Client: The target is a bacterial GIY-YIG nuclease family protein: MWYVYILENQVAHFYVGVTKDVLARLQQHNEGSVSSTKSRRPWKIRTYVGFDNELRARHFESYLKSGSGRAFQKRHF

The starting antibody Fv is: VH: QVQLVESGGGVVQPGRSLRLSCAASGFTFEDYFMHWIRQSPGKGLEWVAIILTDGDIKYYADSVKGRFTISRDNSKNTLYLQMNSLRAEDTAVYYCAKMHFYPESFTIVIDVWGQGTTVTVSS VL: DIQMTQSPSTLSTSVGDRVTITCRASQSISSYLAWYQQKPGKAPKLLIYKASTLQSGVPSRFSGSGSGTEFTLTISSLQPDDFATYYCQQDNNFFTFGQGTKLEIK

Modelled complex:
């Protein structure tokens, strides 16, 4: 199972990623092991969606990072 | 109009190398996953490789792993396939292809194909 | 590795006939199947995705059905432009294509 996840910090910044283990990945973000997110800790899980297909998860991640995907997030998440 | 134009095909001997290019226009190239797919008279259509938007993540068919390298240059709207250690069974028409993602149904499609470039590997 | 098997390999038929082409997957692919049309010397053209969704610009005489392991492409009334080779393709686990079905004029 592949998970596309969205994190949120205390000032409503968002981060989108893909993982096989959402809780372990969240822990890595909050431990400072992920350079792109360590300066804006702490993070919490806002949403995650499971896929049984890696490419579909990767496509959804890419979509959520686009302008259309941000509009989608506002409507549905 | 979305357009994909392959180039770099030719006749080469087994064990040699060849580099294919695909010039893309009519869409924001950097936003899309790209494929190489080949077609031979004996084996039909066969997926070869896929590269994600930033070029960091790549996947290959088992038949080409370790010999072929997919790459992209988003500043030039160009997709590449470096083919090393070519074999007779690599003889095919090679297509560049664009993926599209429909978020409402979580569906991946190969919606646009180029016209192809022919690679012939023979003694 | 998911194998895709089409039948028939060749079909001789006439303009106006109803045509059905089948595609079978070696394991369940849910509804992750596409159909392509290819004419000689041309690249494949997408007809149907997600088993039954018609691609934009494709005539409504084309339809698709099925899920799991068995899928069909139907042309309700064959037109002269429809003589071509048809391929199914799964996208449940990367990509594999069927061997094709050549549709010939009788």
């Amino acid at each position: 199972m592949w998970y596309v996840y969205i994190l949120e910090n205390q000032v409503a910044h968002f981060y989108v990623g893909v993982t096989k283990d959402v809780l372990a990945r969240l822990q890595q973000h909050n431990e400072g092991s992920v350079s792109s997110t360590k300066s804006r800790r702490p993070w919490k899980i806002r949403t995650y969606v499971g896929f049984d297909n890696e490419l579909r998860a990767r496509h959804f991640e890419s979509y959520l990072k686009s302008g259309s995907g941000r509009a989608f997030q506002k409507r549905h998440f | 109009q979305v357009q994909l134009v392959e180039s770099g095909g030719g006749v080469v001997q087994p064990g040699r190398s060849l580099r294919l290019s695909c010039a893309a226009s009519g869409f924001t190239f950097e936003d899309y996953f790209m494929h190489w797919i080949r077609q031979s008279p004996g084996k039909g259509l066969e997926w070869v490789a896929i590269i994600l938007t930033d070029g960091d993540i790549k996947y290959y068919a088992d038949s080409v792993k370790g010999r072929f390298t997919i790459s992209r240059d988003n500043s030039k709207n160009t997709l590449y396939l470096q083919m090393n250690s070519l074999r007779a069974e690599d003889t095919a028409v090679y297509y560049c292809a664009k993926m599209h993602f429909y978020p409402e149904s979580f569906t991946i499609v190969i919606d646009v194909w180029g016209q192809g470039t022919t690679v012939t590997v023979s003694s | 590795d998911i194998q895709m098997t089409q039948s028939p390999s060749t079909l001789s038929t006439s303009v106006g006939d109803r045509v059905t082409i089948t595609c079978r997957a070696s394991q369940s692919i849910s509804s992750y199947l596409a159909w392509y049309q290819q004419k000689p010397g041309k690249a494949p053209k997408l007809l149907i995705y997600k088993a039954s969704t018609l691609q934009s610009g494709v005539p409504s005489r084309f339809s698709g059905s099925g899920s799991g392991t068995e899928f069909t492409l139907t042309i309700s009334s064959l037109q002269p432009d429809d003589f071509a080779t048809y391929y199914c393709q799964q996208d449940n686990n990367f990509f594999t294509f069927g061997q094709g079905t050549k549709l010939e004029i009788k």

How does it sit?

Consultant: It covers a mostly helical patch from Phe51 to Tyr63. The heavy chain lies against Leu55, Arg58, His59, Phe60 and their neighbours, while the light chain meets Asn53, Leu55 and Arg56. Antibody residues carry H: or L: and are numbered sequentially along each chain; target residues have no prefix. Every structure and binding effect here is a computed judgement of a modelled interface, not a measurement.

Client: The first step puts tyrosine in place of H:Phe33 (against Arg58, His59 and Ser62), phenylalanine in place of H:Ile57 (against Arg58), histidine in place of H:Tyr59 (against Glu54 and Leu55) and alanine in place of H:Pro103 (against Tyr63). Is that neutral for binding?

Consultant: No, it is predicted to be detrimental. No reliable binding pose emerges, so contacts cannot explain it. The start remains the running best.

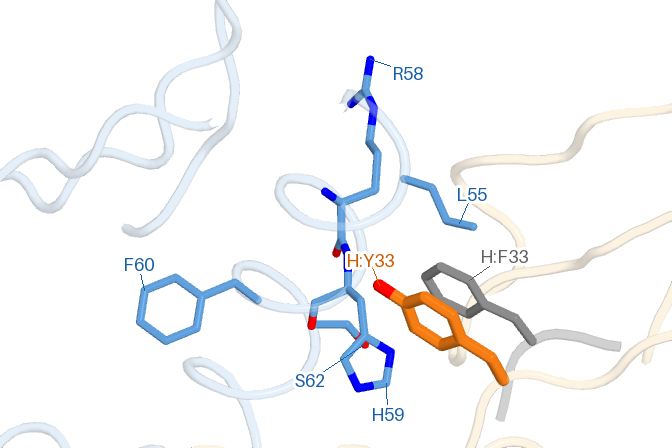
Tyrosine (orange) in place of H:Phe33 (gray), with target residues including Arg58, His59 and Ser62 in blue. Throughout, dashed lines are the polar contacts of just the one model drawn; the text counts only contacts that most of the models share.

Client: Should I expect a boost from glutamine in place of H:Ile57, aspartate in place of H:Met99, which touches His59, and aspartate in place of H:Thr107, which has no steady contact?

Consultant: Yes, a large boost is predicted, and all three carry forward. H:Gln57 still meets Arg58, H:Asp99 hydrogen-bonds to His59, and H:Asp107 grazes Arg56. Arg56 also gains a salt bridge with L:Asp91 and backbone hydrogen bonds from H:Phe106 and L:Asn92. Better polar pairing probably helps, though no edit is isolated.

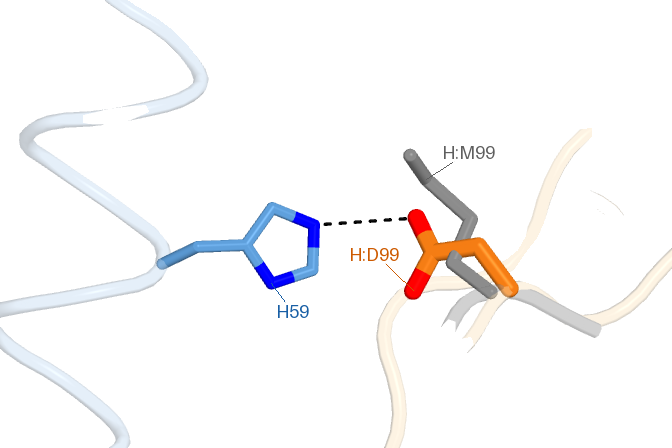
Aspartate in place of H:Met99, with target His59.

Client: How does alanine in place of L:Tyr32, which rests on Arg56, affect the favourability of binding?

Consultant: It is essentially unaffected in the prediction, so the running best stands. Alanine hardly reaches Arg56, and two light-chain backbone bonds to it disappear. The ring seems dispensable.

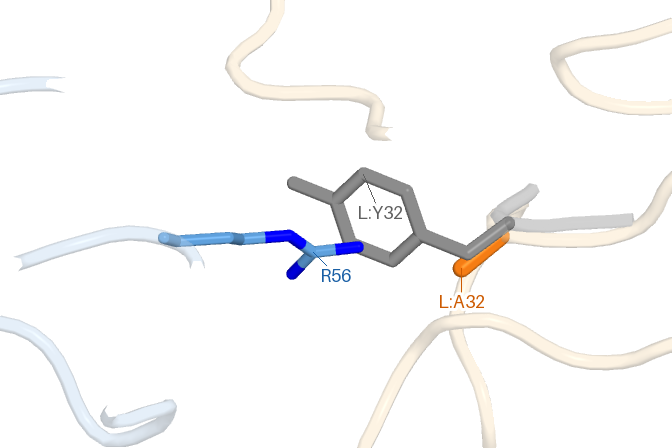
Alanine in place of L:Tyr32, with target Arg56.

Client: Is it neutral to put valine in place of H:Phe33, valine in place of H:Ile50, which touches Leu55, and tyrosine in place of H:Asp99, His59's partner?

Consultant: No, it is predicted to be very detrimental, with no trustworthy pose. Altering two of His59's neighbours together may be responsible.

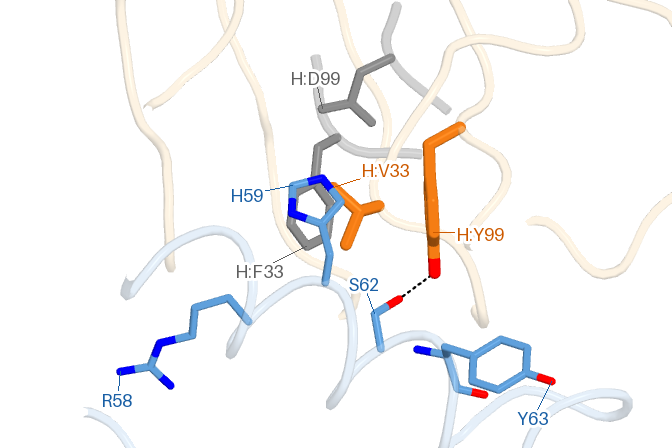
Valine in place of H:Phe33 and tyrosine in place of H:Asp99, with target Arg58, His59, Ser62 and Tyr63.

Client: Should tryptophan in place of H:Gln57, which lies against Arg58 from CDR-H2, boost binding?

Consultant: Yes, a boost is predicted, giving a new running best. Tryptophan contacts Arg58 and Glu54 and takes over the Glu54 hydrogen bond from H:Tyr59, while H:Ile50 eases off Leu55. Its broad ring and NH donor plausibly suit an arginine beside a glutamate.

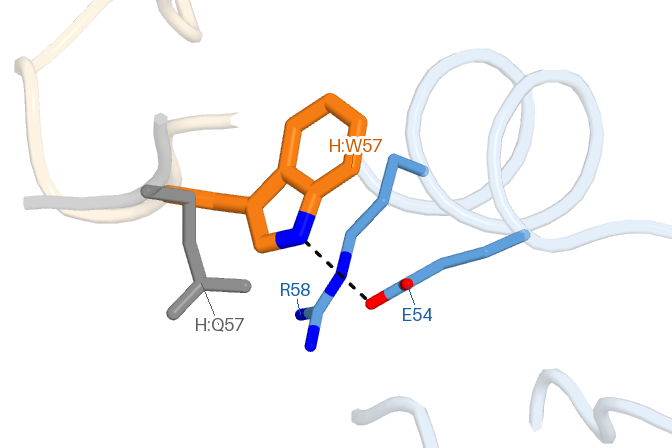
Tryptophan in place of H:Gln57, with target Glu54 and Arg58.

Client: Next come threonine in place of both H:Asp107 and H:Val109, which have little or no contact, serine in place of L:Asp91, salt-bridged to Arg56, and tyrosine in place of L:Asn92, backbone-bonded to Asn53 and Arg56. What happens to favourability?

Consultant: It goes up in the prediction, and all four are kept. The salt bridge goes, but the backbone bonds stay. L:Tyr92 adds a hydrogen bond to Asp52, and H:Phe106 settles against Arg56. Neither threonine makes steady contact, so the light-chain edits are the likelier cause.

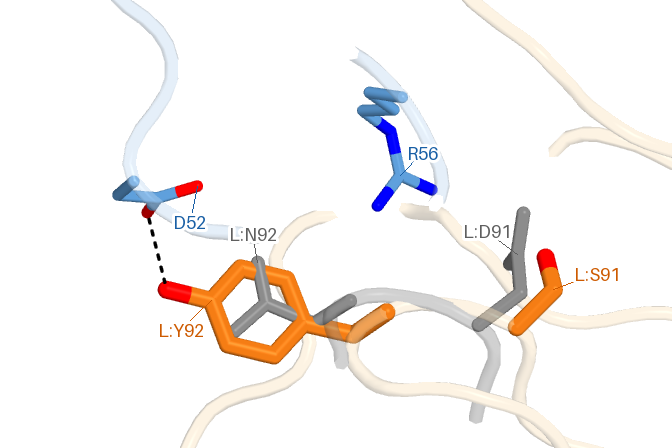
Tyrosine in place of L:Asn92 and serine in place of L:Asp91, with target Asp52 and Arg56.

Client: Take methionine in place of H:Ile50, now just brushing Leu55 and His59, histidine in place of L:Tyr92, Asp52's partner, and isoleucine in place of L:Phe94, which covers Leu55. Neutral?

Consultant: No, the predicted harm is large. Methionine reaches Leu55, but isoleucine leaves it, and the Asp52 bond and H:Trp57's hold on Glu54 vanish. Losing aromatic cover over the leucine may contribute.

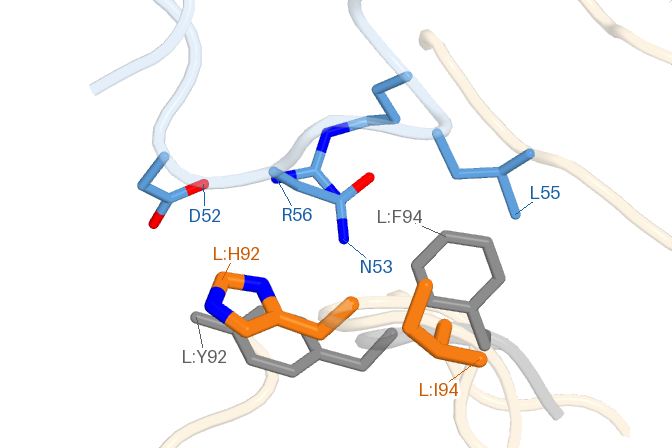
Histidine in place of L:Tyr92 and isoleucine in place of L:Phe94, with target Asp52, Asn53, Leu55 and Arg56.

Client: Should I expect a boost from aspartate in place of H:Phe33, phenylalanine in place of L:Tyr32 and arginine in place of L:Tyr92?

Consultant: No, expect a decline. L:Phe32 still meets Arg56, and salt bridges join L:Arg92 to Asp52 and H:Asp54 to Lys65. But H:Asp33 only hydrogen-bonds to Ser62, abandoning Arg58 and His59. The charge pairs apparently cannot repay the lost packing.

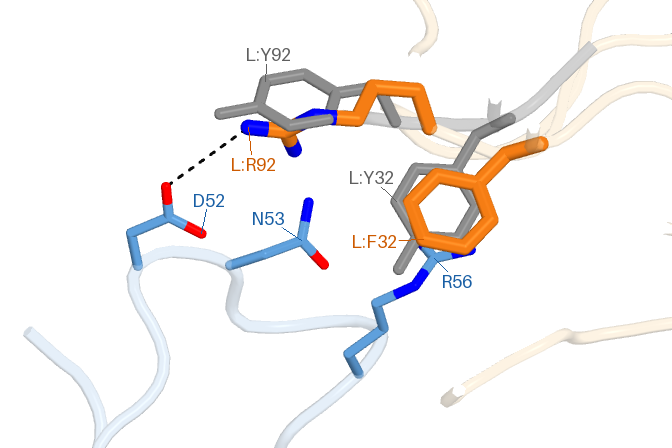
Arginine in place of L:Tyr92 and phenylalanine in place of L:Tyr32, with target Asp52, Asn53 and Arg56.

Client: How is favourability affected by tyrosine in place of H:Phe33 alone, against Arg58, His59 and Ser62?

Consultant: It drops sharply in the prediction. Tyrosine keeps the packing and adds hydrogen bonds to Ser62 and the backbone of Arg58 and His59, while H:Phe106 loses its Arg56 backbone bond. The contacts hardly explain such a drop; perhaps the hydroxyl crowds the helix.

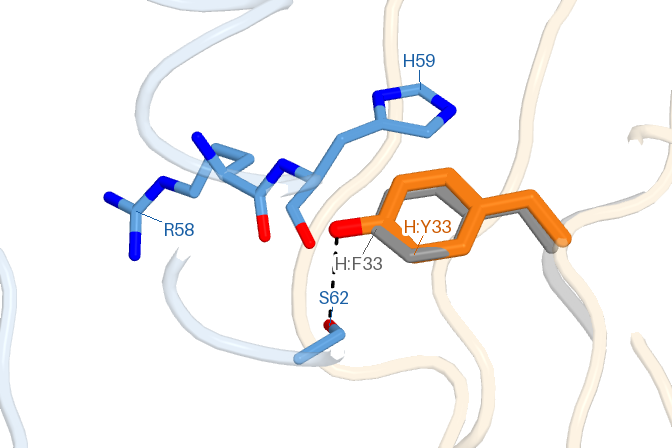
Tyrosine in place of H:Phe33, with target Arg58, His59 and Ser62.

Client: Is it neutral to have glycine in place of H:Asp99, valine in place of H:Pro103, which touches Tyr63, and histidine in place of L:Tyr32?

Consultant: No, it is predicted to be detrimental. Valine touches Phe60 as well as Tyr63, and histidine hydrogen-bonds to Arg56, but glycine lets go of His59. That loss, or a floppier CDR-H3, could be the cost.

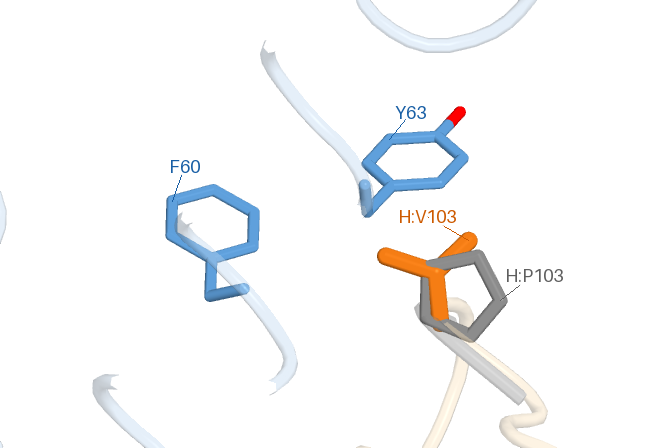
Valine in place of H:Pro103, with target Phe60 and Tyr63.

Client: Would glutamine in place of both H:Phe33 and H:Trp57, which flank Arg58, plus valine in place of L:Ser91, backbone-bonded to Arg56, boost binding?

Consultant: No, a decline is expected. H:Gln33 meets His59 and Ser62, but H:Gln57 only skims Arg58. Arg56 loses its bond to L:91 and its contacts with H:Phe106 and H:Ile108. Both arginines probably end up less well held.

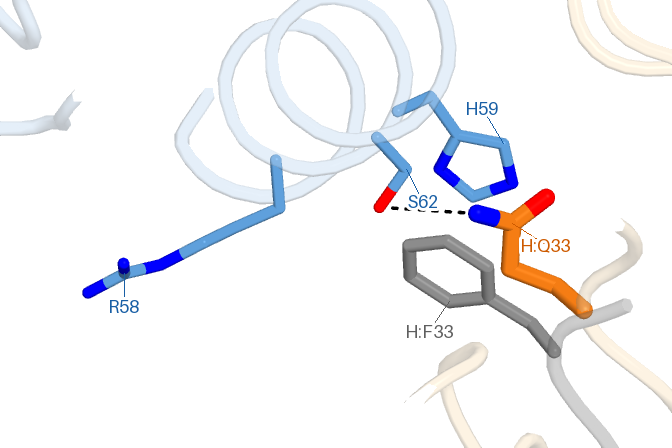
Glutamine in place of H:Phe33, with target Arg58, His59 and Ser62.

Client: Consider phenylalanine in place of H:Leu52 (grazing Arg58 and Glu61), lysine in place of H:Phe101 (against His59, Phe60 and Tyr63) and asparagine in place of H:Ile108 (against Leu55, Arg56 and His59). How does favourability respond?

Consultant: It is predicted to fall steeply. H:Phe52 gains Leu55, Arg58 and Ser62, but lysine keeps only His59 and asparagine makes scant contact. Polar side chains likely suit this hydrophobic stretch poorly.

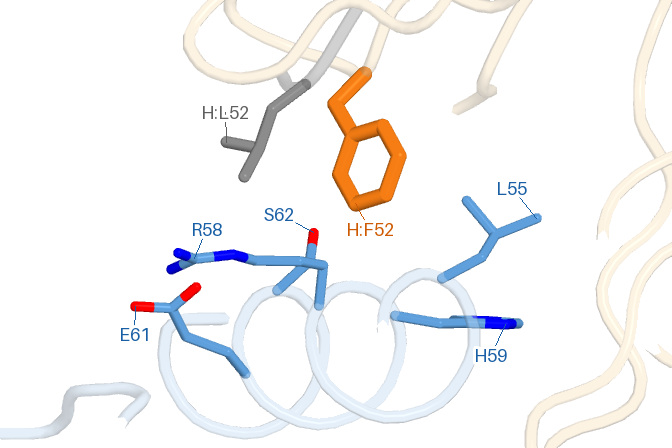
Phenylalanine in place of H:Leu52, with target Leu55, Arg58, His59, Glu61 and Ser62.

Client: Is threonine in place of H:Lys58, which has no steady contact, neutral alongside asparagine in place of H:Asp99 and aspartate in place of L:Ser91?

Consultant: Yes, about neutral as modelled, so they are not adopted. Asparagine keeps the His59 hydrogen bond, suggesting that charge is optional there. The Arg56 salt bridge returns, perhaps offset by H:Phe106 no longer packing there.

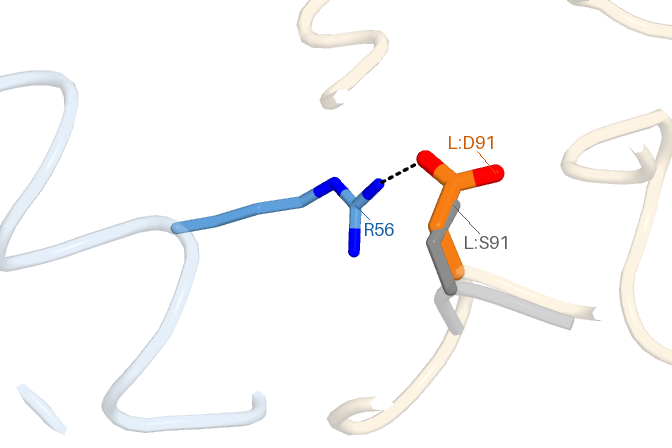
Aspartate in place of L:Ser91, with target Arg56.

Client: Should I expect a boost from isoleucine in place of H:Trp57 and asparagine in place of L:Tyr92, the partners of Glu54 and Asp52, with threonine again in place of H:Lys58 and aspartate in place of L:Ser91?

Consultant: No, expect a decline. Both aromatics' side-chain hydrogen bonds go, although H:Tyr59 regains Glu54 and the salt bridge forms. The latter two edits appeared in a neutral step, so suspicion falls on losing the rings.

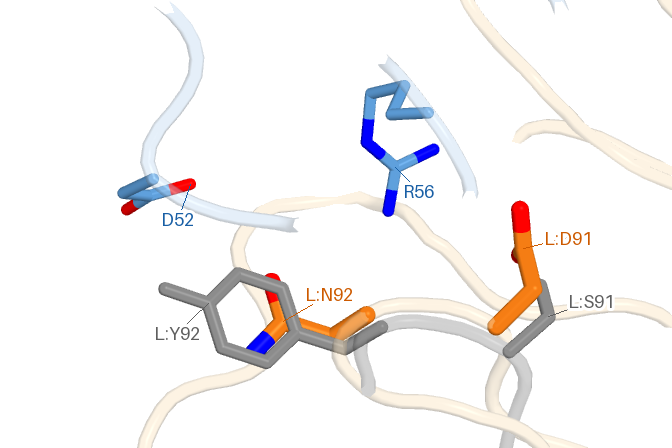
Asparagine in place of L:Tyr92 and aspartate in place of L:Ser91, with target Asp52 and Arg56.

Client: What happens to favourability with serine in place of H:Leu52, which grazes Arg58 and Glu61, and with valine in place of L:Tyr32 and alanine in place of L:Ser91, both contacting Arg56?

Consultant: It is about unchanged in the prediction, and the running best stays. The new residues make almost no contact, but H:Trp57 reaches Leu55 and L:Tyr92 leans on Arg56, possibly compensating.

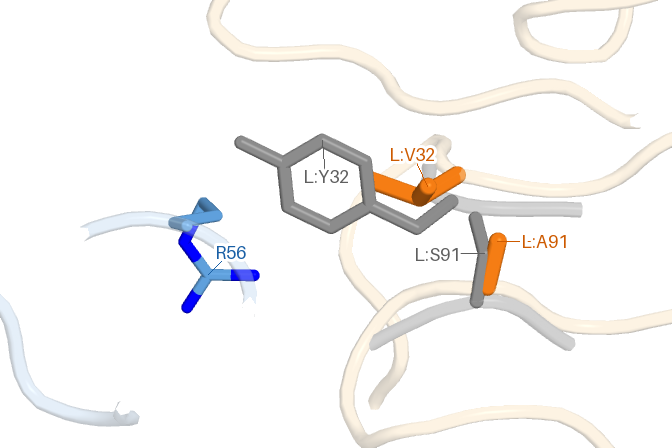
Alanine in place of L:Ser91 and valine in place of L:Tyr32, with target Arg56.

Client: Which design is best overall?

Consultant: The one from the sixth step, with a confidently modelled interface and far better predicted binding than the start. It carries H:Trp57, H:Asp99, H:Thr109, L:Ser91 and L:Tyr92: VH: QVQLVESGGGVVQPGRSLRLSCAASGFTFEDYFMHWIRQSPGKGLEWVAIILTDGDWKYYADSVKGRFTISRDNSKNTLYLQMNSLRAEDTAVYYCAKDHFYPESFTITIDVWGQGTTVTVSS VL: DIQMTQSPSTLSTSVGDRVTITCRASQSISSYLAWYQQKPGKAPKLLIYKASTLQSGVPSRFSGSGSGTEFTLTISSLQPDDFATYYCQQSYNFFTFGQGTKLEIK

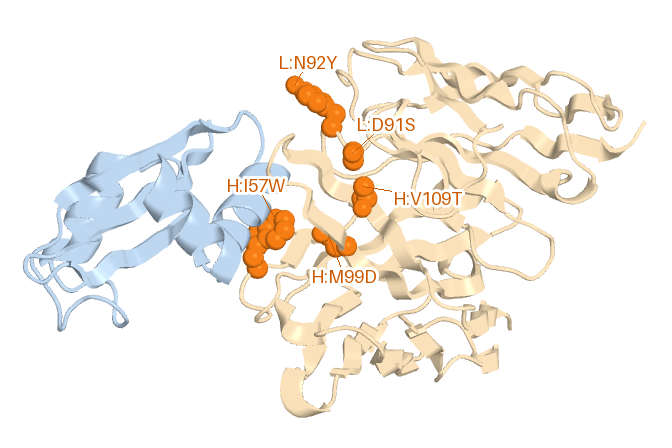
The final complex, with the target pale blue, the binder pale orange and side chains that differ from the start as orange spheres.

Client: What does this target want from a binder?

Consultant: The predictions most directly favour phenylalanine at H:33 against Arg58, His59 and Ser62, and tryptophan at H:57 spanning Glu54 and Arg58. Grouped edits suggest a small hydrogen-bonding residue at H:99 for His59 and tyrosine at L:92 for Asp52. They also favour hydrophobic cover from H:Phe101, H:Ile108 and L:Phe94 over Leu55, His59, Phe60 and Tyr63, with H:Phe106 retained beside Arg56. L:32, L:91 and H:52 appear more forgiving. Avoid tyrosine at H:33, polar replacements for the CDR-H3 hydrophobes, and trading ring packing for salt bridges.